# Tuning a minibinder against a Mycenaceae antifreeze protein

The target is an antifreeze protein from Mycenaceae.

Target sequence: MALNLNYAANTYLAVTLPASSSYLQAPASLGLLHPGVAHVGQVGAMADVQLVSVPKDEWEVSEAKRAEILAAFKAVGRVDVQEPKQRAKRGGDEL

Starting minibinder: SINIKELSYEEQADAYINILHEAYGLSENQMADLDFQFNVFEQRGGDSPDELFEAIKRELKAAQ

Computed backbone of the complex, before any changes:
């Protein structure tokens, strides 16, 4: 099922869970690791990767707030901040 | 197996997405979601986009 992302309202974090993580059995619990964060769902076909959302206005409050949120999730896995993709690229991205 | 594996990761991912679009008639939302998946796969250390392509193809075929 395709994720329906709203980058105007949210920043997204992709959390890659190690094979030993208890969050693999209860990924919705990732939404409890920090106030305001919500669990969105599995990233496509990658069973070890879960997406969480952070309200844009909370993400943009300060560098300290961003670091606090990131630290909560880096404690449980690899975290990659998602950037909105620019579609004007050098190839046939305009499909 | 040959020429596609000599392309950059991004070029291979784009080729796979186009193959899936032609095979399954994907919407713009589905195409964007596949692009998102290939980006995340690369971020987490995936260097063989054909692995993700095969997994996605299995899911799309099962959904028919």
């Amino acid at each position: 099922m395709a994720l329906n992302l709203n980058y105007a309202a949210n920043t997204y974090l992709a959390v890659t869970l190690p094979a030993s993580s208890s969050y693999l059995q209860a990924p919705a619990s990732l939404g409890l690791l920090h106030p305001g964060v919500a669990h969105v769902g599995q990233v496509g076909a990658m069973a070890d990767v879960q997406l969480v959302s952070v309200p844009k206005d909370e993400w943009e409050v300060s560098e300290a707030k961003r670091a606090e949120i990131l630290a909560a999730f880096k404690a449980v896995g690899r975290v990659d901040v998602q950037e909105p993709k620019q579609r004007a690229k050098r190839g046939g991205d305009e499909l | 197996s040959i020429n596609i594996k000599e392309l950059s990761y991004e070029e291979q991912a784009d080729a796979y997405i186009n193959i899936l679009h032609e095979a399954y008639g994907l919407s713009e939302n589905q195409m964007a979601d596949l692009d998102f998946q290939f980006n995340v796969f690369e971020q987490r250390g995936g260097d063989s986009p054909d692995e993700l392509f095969e997994a996605i193809k299995r899911e799309l075929k099962a959904a028919q």

Every structure here is computed rather than measured, as is every binding verdict drawn from its interface.

## Round 1: Positions 29 and 59

The first round changes the binder's asparagine 29 to lysine and glutamate 59 to aspartate. Asn29, on helix 2, has no consistent partner on the target, while Glu59, on helix 3, rests against the target's Ala45.

The variant is expected to be a stronger binder, and both mutations carry forward. Lys29 lies against the target's Ala2 and hydrogen-bonds to Asn4, while Asp59 keeps the contact with Ala45. Lysine's longer reach toward the target's N-terminus is a plausible explanation, though the two mutations arrive together and neither can claim the credit.

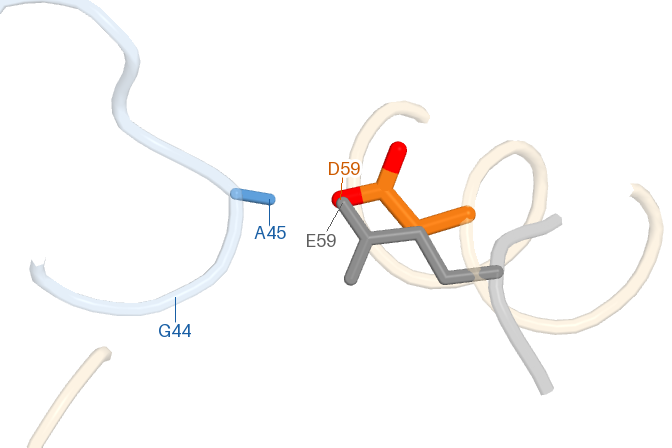
Glutamate 59 to aspartate near the target's Gly44 and Ala45, with the old side chain in gray, the new one in orange and target residues in blue. The close-ups each come from a single predicted structure, whose polar contacts are dashed; the text goes by what most predictions agree on, which may be fewer bonds.

## Round 2: Positions 17 and 33

Next, isoleucine 17 goes to aspartate and aspartate 33 to leucine. Ile17, on helix 1, only grazes the target's Arg90. Asp33, on helix 2, sits against the target's Ala2 and hydrogen-bonds to the backbone of Leu3.

The prediction is a much weaker binder, so neither mutation stays. Asp17 forms a salt bridge with Arg90, Leu33 meets Met1 and Leu3, and the binder's Phe36 also reaches Leu3. But leucine's side chain cannot hydrogen-bond, and losing that link may outweigh the additions. A charge in place of hydrophobic Ile17 could also be costly.

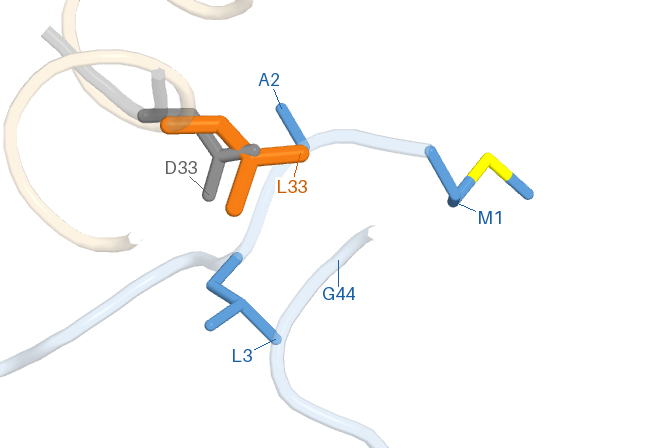
Aspartate 33 to leucine, shown with the target's Met1, Ala2, Leu3 and Gly44.

## Round 3: Positions 33 and 43

This round pairs aspartate 33 to glutamate with glutamine 43 to isoleucine. Asp33 holds the target's Ala2 and Leu3. Gln43, further along helix 2, leans on the target's Asp80, hydrogen-bonds to Gln82 and makes a backbone hydrogen bond with Arg78.

This design is expected to bind far more weakly and is dropped. The model cannot place it reliably on the target, so there are no new contacts to read. Glutamate may be too long for aspartate's job, or isoleucine may be unsuited to a polar site.

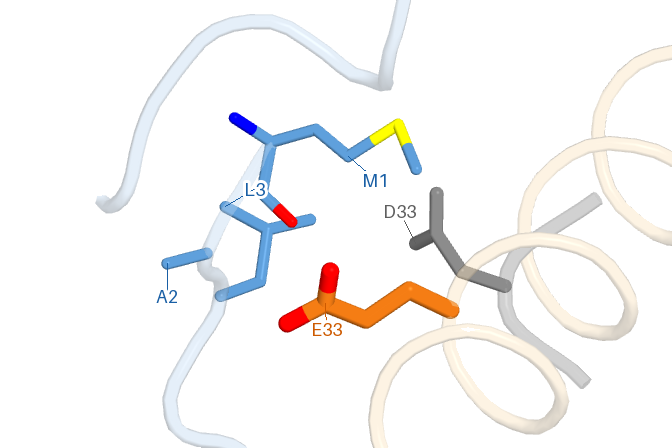
Aspartate 33 to glutamate, shown with the target's Met1, Ala2 and Leu3.

## Round 4: Position 43

Glutamine 43 to methionine is tried alone. The glutamine's partners on the target are Arg78, Asp80 and Gln82.

A weaker binder is predicted, and the glutamine stays. Met43 preserves the backbone bond with Arg78 and the contact with Asp80, but the hydrogen bond to Gln82 disappears. A new salt bridge between the binder's Glu10 and the target's Arg87 does not make up the difference. Since methionine is similar in size to glutamine, the missing amide is the likely problem.

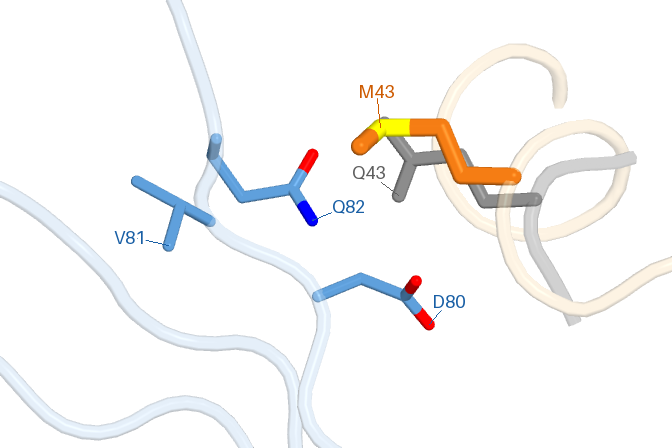
Glutamine 43 to methionine beside the target's Asp80, Val81 and Gln82.

## Round 5: Position 55

On helix 3, the mutation is alanine 55 to leucine. The alanine just brushes the target's Ala45.

Predicted binding is essentially unchanged, and the best design so far stands. Leu55 gets no better hold on Ala45, and the binder's Gln37 loses a contact with the target's Met46. This position seems too peripheral for extra bulk to help.

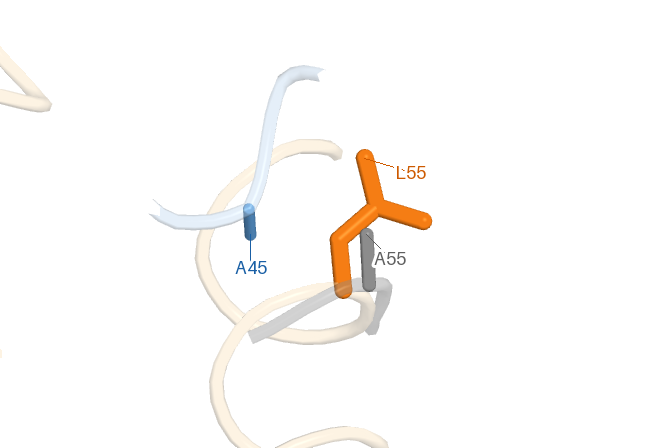
Alanine 55 to leucine near the target's Ala45.

## Round 6: Position 44

Here the mutation is arginine 44 to lysine, on helix 2. Arg44 lies along the target's Thr16, Met46 and Val49 and forms a salt bridge with Asp48.

The lysine version is expected to be a stronger binder and becomes the best design so far. Lys44 keeps the same partners, salt bridge included, so the contacts do not explain the gain. Both residues offer a hydrocarbon stem and a positive tip, and perhaps lysine's smaller tip fits more easily.

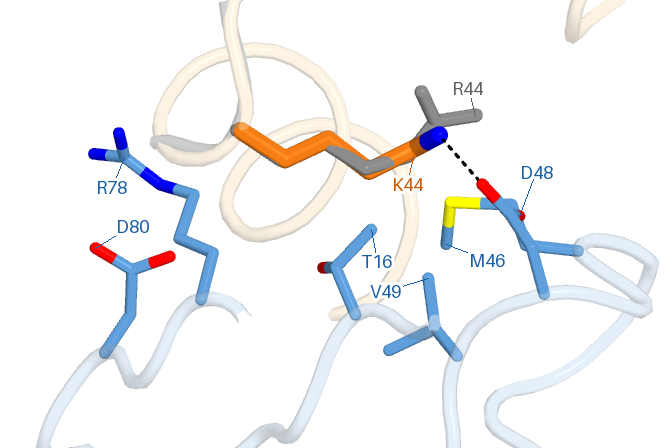
Arginine 44 to lysine among the target's Thr16, Met46, Asp48, Val49, Arg78 and Asp80.

## Round 7: Position 40

This round changes valine 40 to tryptophan. Val40, on helix 2, nestles among the target's Ala14, Val43 and Met46.

Predicted binding falls sharply, and the mutation is discarded. No dependable bound arrangement emerges. The likely cause is size: a hydrophobic patch that suits valine may have no room for tryptophan's double ring.

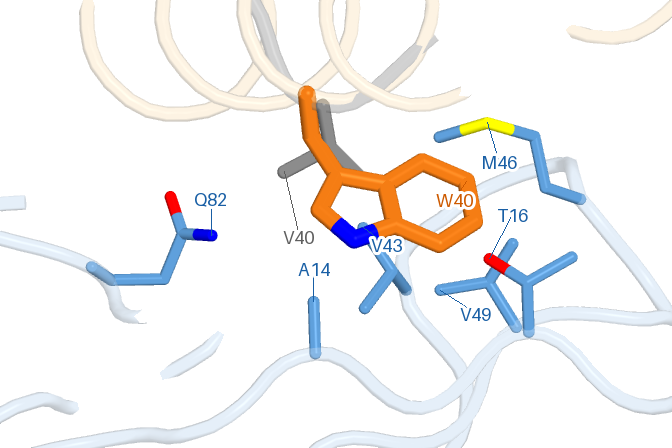
Valine 40 to tryptophan, with the variant overlaid on the earlier design's pose, near the target's Ala14, Val43 and Met46.

## Round 8: Position 59

Now aspartate 59 goes to proline. In the best design so far, Asp59 only skims the target's Gly44 and Ala45.

The result is expected to be a much weaker binder, so aspartate remains. Pro59 makes no lasting contact, and the binder's Leu52 loses touch with the target's Met46. Proline lacks the backbone NH that a helix needs, so it probably distorts helix 3, with effects beyond its own position.

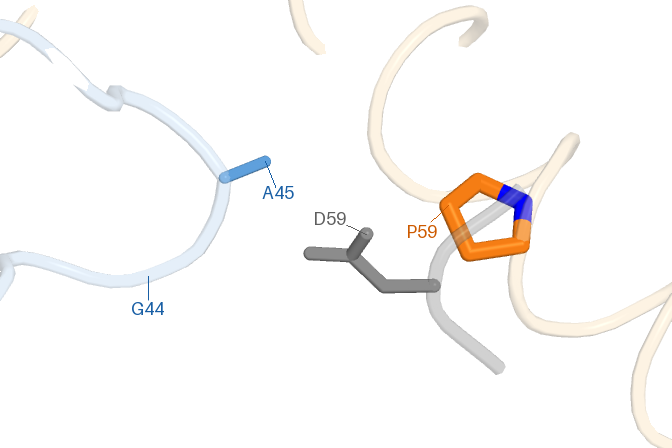
Aspartate 59 to proline near the target's Gly44 and Ala45.

## Round 9: Position 55

Alanine 55 to leucine returns, this time with Lys44 in place. Ala55 still makes only glancing contact with the target's Ala45.

Again the variant is expected to bind about as well as its parent, and it is not adopted. Leu55 remains at the fringe of Ala45, which supports the idea that a larger side chain has little to grip here.

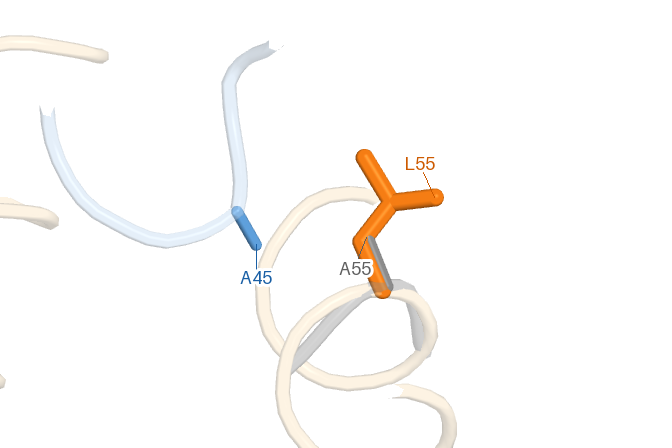
Alanine 55 to leucine, shown with the target's Ala45.

## Round 10: Positions 17 and 59

The mutations are isoleucine 17 to tyrosine and aspartate 59 to methionine. Ile17 has no regular contact with the target at this stage, and Asp59 grazes the target's Gly44 and Ala45.

A far weaker binder is predicted, and both are set aside. Tyr17 finds no partner, while Met59 settles more closely against Gly44 and Ala45, so the contacts do not account for the drop. One possibility is that Ile17 supports the binder's own fold.

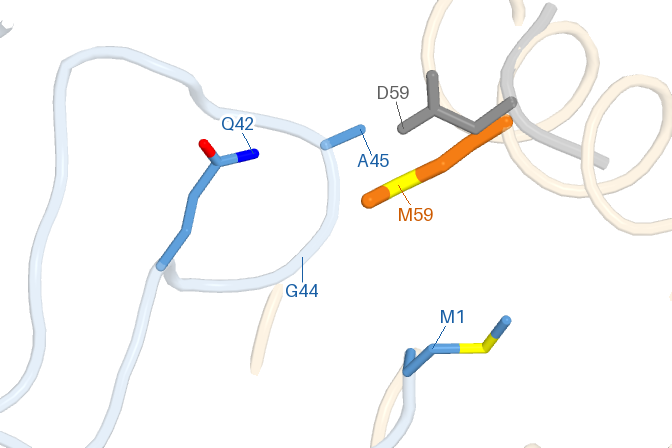
Aspartate 59 to methionine, shown with the target's Met1, Gln42, Gly44 and Ala45.

## Round 11: Positions 29 and 41

This round combines lysine 29 to leucine with phenylalanine 41 to valine. Lys29 touches the target's Ala2 and hydrogen-bonds to Asn4. Phe41, on helix 2, rests on the target's Met46.

Together they are expected to weaken binding greatly, and neither is kept. Leu29 touches Asn4 without a hydrogen bond. Val41 still reaches Met46, but the binder's Gln37 and Lys44 both lose it, and Gln37 also loses its bond to the backbone of the target's Ala45. Damage at either site, or both, could be responsible.

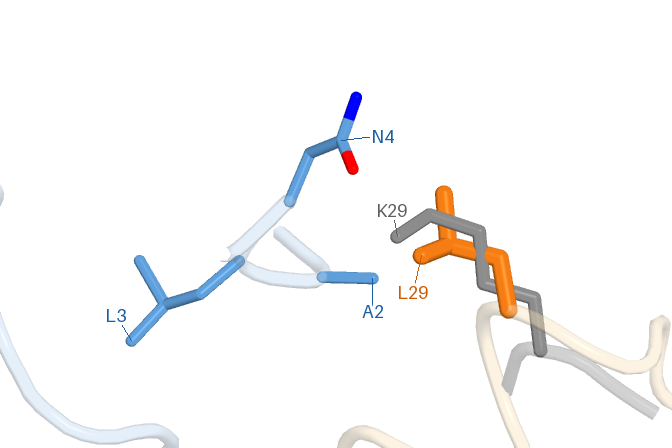
Lysine 29 to leucine beside the target's Ala2, Leu3 and Asn4.

## Round 12: Position 41

Phenylalanine 41 to arginine is tested by itself. The ring's partner is the target's Met46.

This variant is expected to be a weaker binder, so Phe41 stays. Arg41 touches Met46, yet the binder's Gln37 and Lys44 again lose contact with it. Methionine pairs well with aromatic rings, and phenylalanine may hold it where the neighboring side chains can reach it, something a flexible, charged residue does less well.

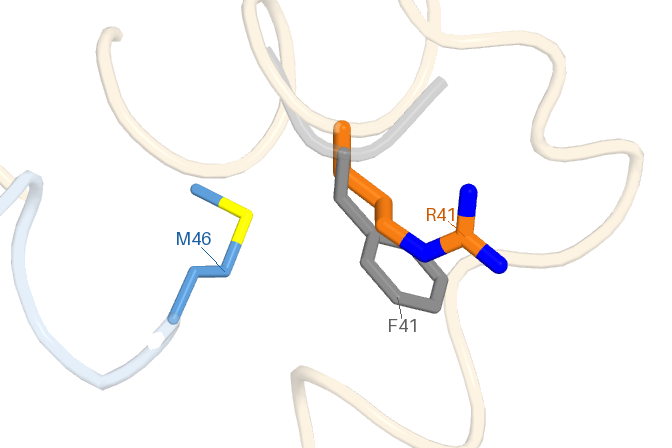
Phenylalanine 41 to arginine next to the target's Met46.

## Round 13: Position 52

Back on helix 3, leucine 52 goes to proline. Leu52 also presses against the target's Met46.

Expected binding drops steeply, and the leucine is retained. Pro52 no longer engages the target, and the binder's Gln37 loses both Met46 and its hydrogen bond to Ala45. Proline removes a hydrophobic contact and probably bends the helix too, and this round cannot separate those effects.

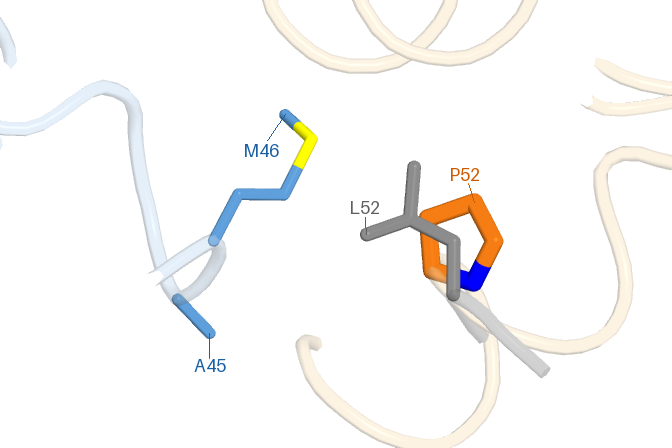
Leucine 52 to proline near the target's Ala45 and Met46.

## Round 14: Positions 17 and 35

Two conservative mutations come together, isoleucine 17 to leucine and aspartate 35 to glutamate. Neither original residue has a consistent target contact in the best design so far.

The pair is predicted to give a much weaker binder and goes no further. Leu17 stays clear of the target and Glu35 merely brushes its Lys85, which leaves the loss unexplained. Replacing Ile17 has accompanied a large drop each time, but always alongside another mutation, so its importance is only a suspicion.

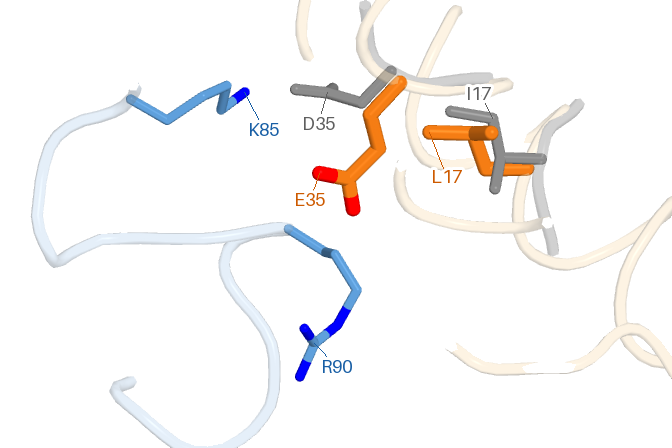
Aspartate 35 to glutamate and isoleucine 17 to leucine, shown with the target's Lys85 and Arg90.

## Round 15: Positions 41 and 43

Here phenylalanine 41 goes to tyrosine and glutamine 43 to leucine. Phe41 contacts the target's Met46, while Gln43 engages its Arg78, Asp80 and Gln82.

The model points to a far weaker binder, and both mutations are rejected. Tyr41 keeps Met46, but Leu43 retains only the backbone bond with Arg78, and the binder's Lys44 loses the target's Thr16. The loss of the Gln82 hydrogen bond echoes round 4, though tyrosine's added hydroxyl may contribute as well.

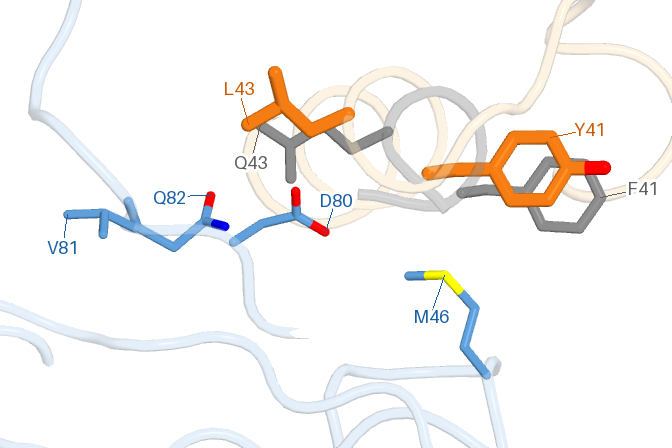
Glutamine 43 to leucine and phenylalanine 41 to tyrosine, shown with the target's Met46, Asp80, Val81 and Gln82.

## Round 16: Positions 14 and 43

This round changes aspartate 14 to glutamate and glutamine 43 to lysine. Asp14, on helix 1, lies against the target's Lys89 and forms a salt bridge with it. Gln43 has its usual partners, including the target's Gln82.

The design is expected to be a weaker binder and is not carried forward. Glu14 pairs with the target's Arg90 instead of Lys89. Lys43 keeps Arg78 and Asp80 but trades Gln82 for a hydrogen bond to the backbone of Val81. The substitute pairings appear to be worth less, though either mutation could be the cause.

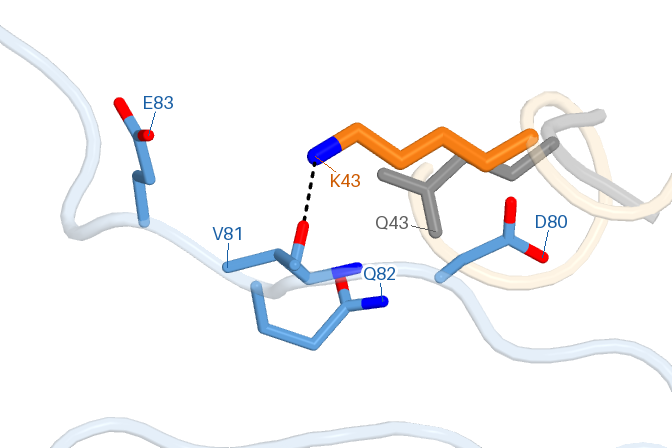
Glutamine 43 to lysine beside the target's Asp80, Val81, Gln82 and Glu83.

## Round 17: Positions 37 and 41

The mutations are glutamine 37 to alanine and phenylalanine 41 to histidine. Gln37, on helix 2, lies against the target's Gly44 and Met46 and hydrogen-bonds to the backbone of Ala45. Phe41 shares Met46 with it.

Much weaker binding is expected, so the best design so far is unchanged. Ala37 only skims the target's Val43, Gly44 and Met46, while His41 keeps Met46. The binder's Asp33 loses its hold on Ala2 and Leu3, although Phe36 gains Leu3. Losing glutamine's anchor may let helix 2 shift, and the more polar ring at 41 may add to the cost.

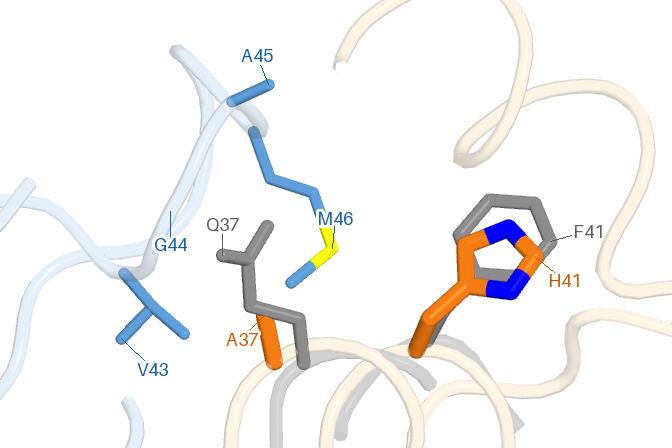
Glutamine 37 to alanine and phenylalanine 41 to histidine along the target's Val43, Gly44, Ala45 and Met46.

## Round 18: Positions 37 and 48

Glutamine 37 to tyrosine is paired with serine 48 to proline. Gln37 grips the target's loop from Gly44 to Met46, while Ser48 sits in a binder loop with no regular target contact.

This variant is expected to be a far weaker binder and is discarded. Its position on the target is too uncertain to interpret. Tyrosine may be too bulky for glutamine's place, or proline may reshape the loop leading into helix 3.

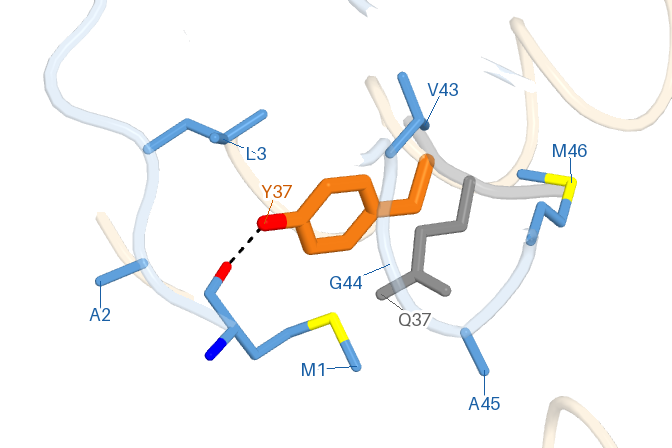
Glutamine 37 to tyrosine, shown with the target's Met1 to Leu3 and Val43 to Met46.

## The best design

The best design overall comes from round 6 and carries asparagine 29 to lysine, arginine 44 to lysine and glutamate 59 to aspartate. It is expected to be a much stronger binder than the start, and its interface is modelled with confidence.

Final sequence: SINIKELSYEEQADAYINILHEAYGLSEKQMADLDFQFNVFEQKGGDSPDELFEAIKRDLKAAQ

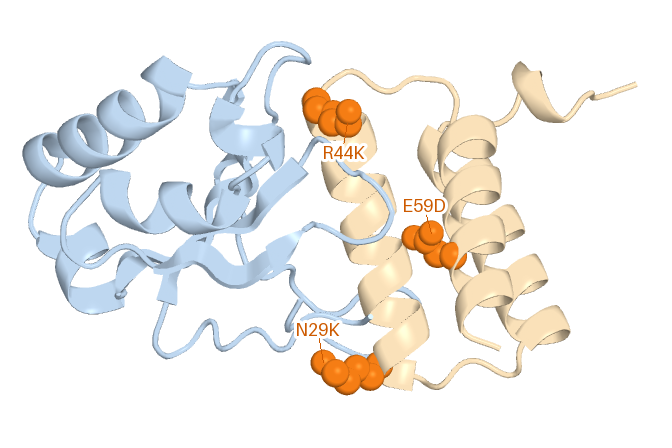
The final complex, with the target in pale blue, the binder in pale orange and the side chains that differ from the start as orange spheres.

## What this target wants

The predictions favor a binder whose helix 2 presents well-fitted hydrophobic side chains. Phe36, never mutated here, meets the target's Leu5, Val43, Leu51 and Gln82. Position 40 suits a compact residue such as valine, while Phe41 and helix 3's Leu52 gather around the target's Met46.

Around that center, the models favor particular polar partners. On the binder, Lys29 and Asp33 hold the target's N-terminus, Gln37 bonds to the backbone of Ala45, Gln43 bonds to Gln82, and Asp14 pairs with Lys89. Position 44 does better with lysine than arginine opposite the target's Asp48. Of these, only positions 43 and 44 were tested singly, so the evidence for the others is less direct.

The predictions argue against a bulky ring at 40, a positive charge at 41, prolines in helix 3 and trading hydrogen-bonding side chains for hydrophobic ones. They offer no reward for leucine at 55, and they suggest caution with Ile17 even though it makes little contact with the target.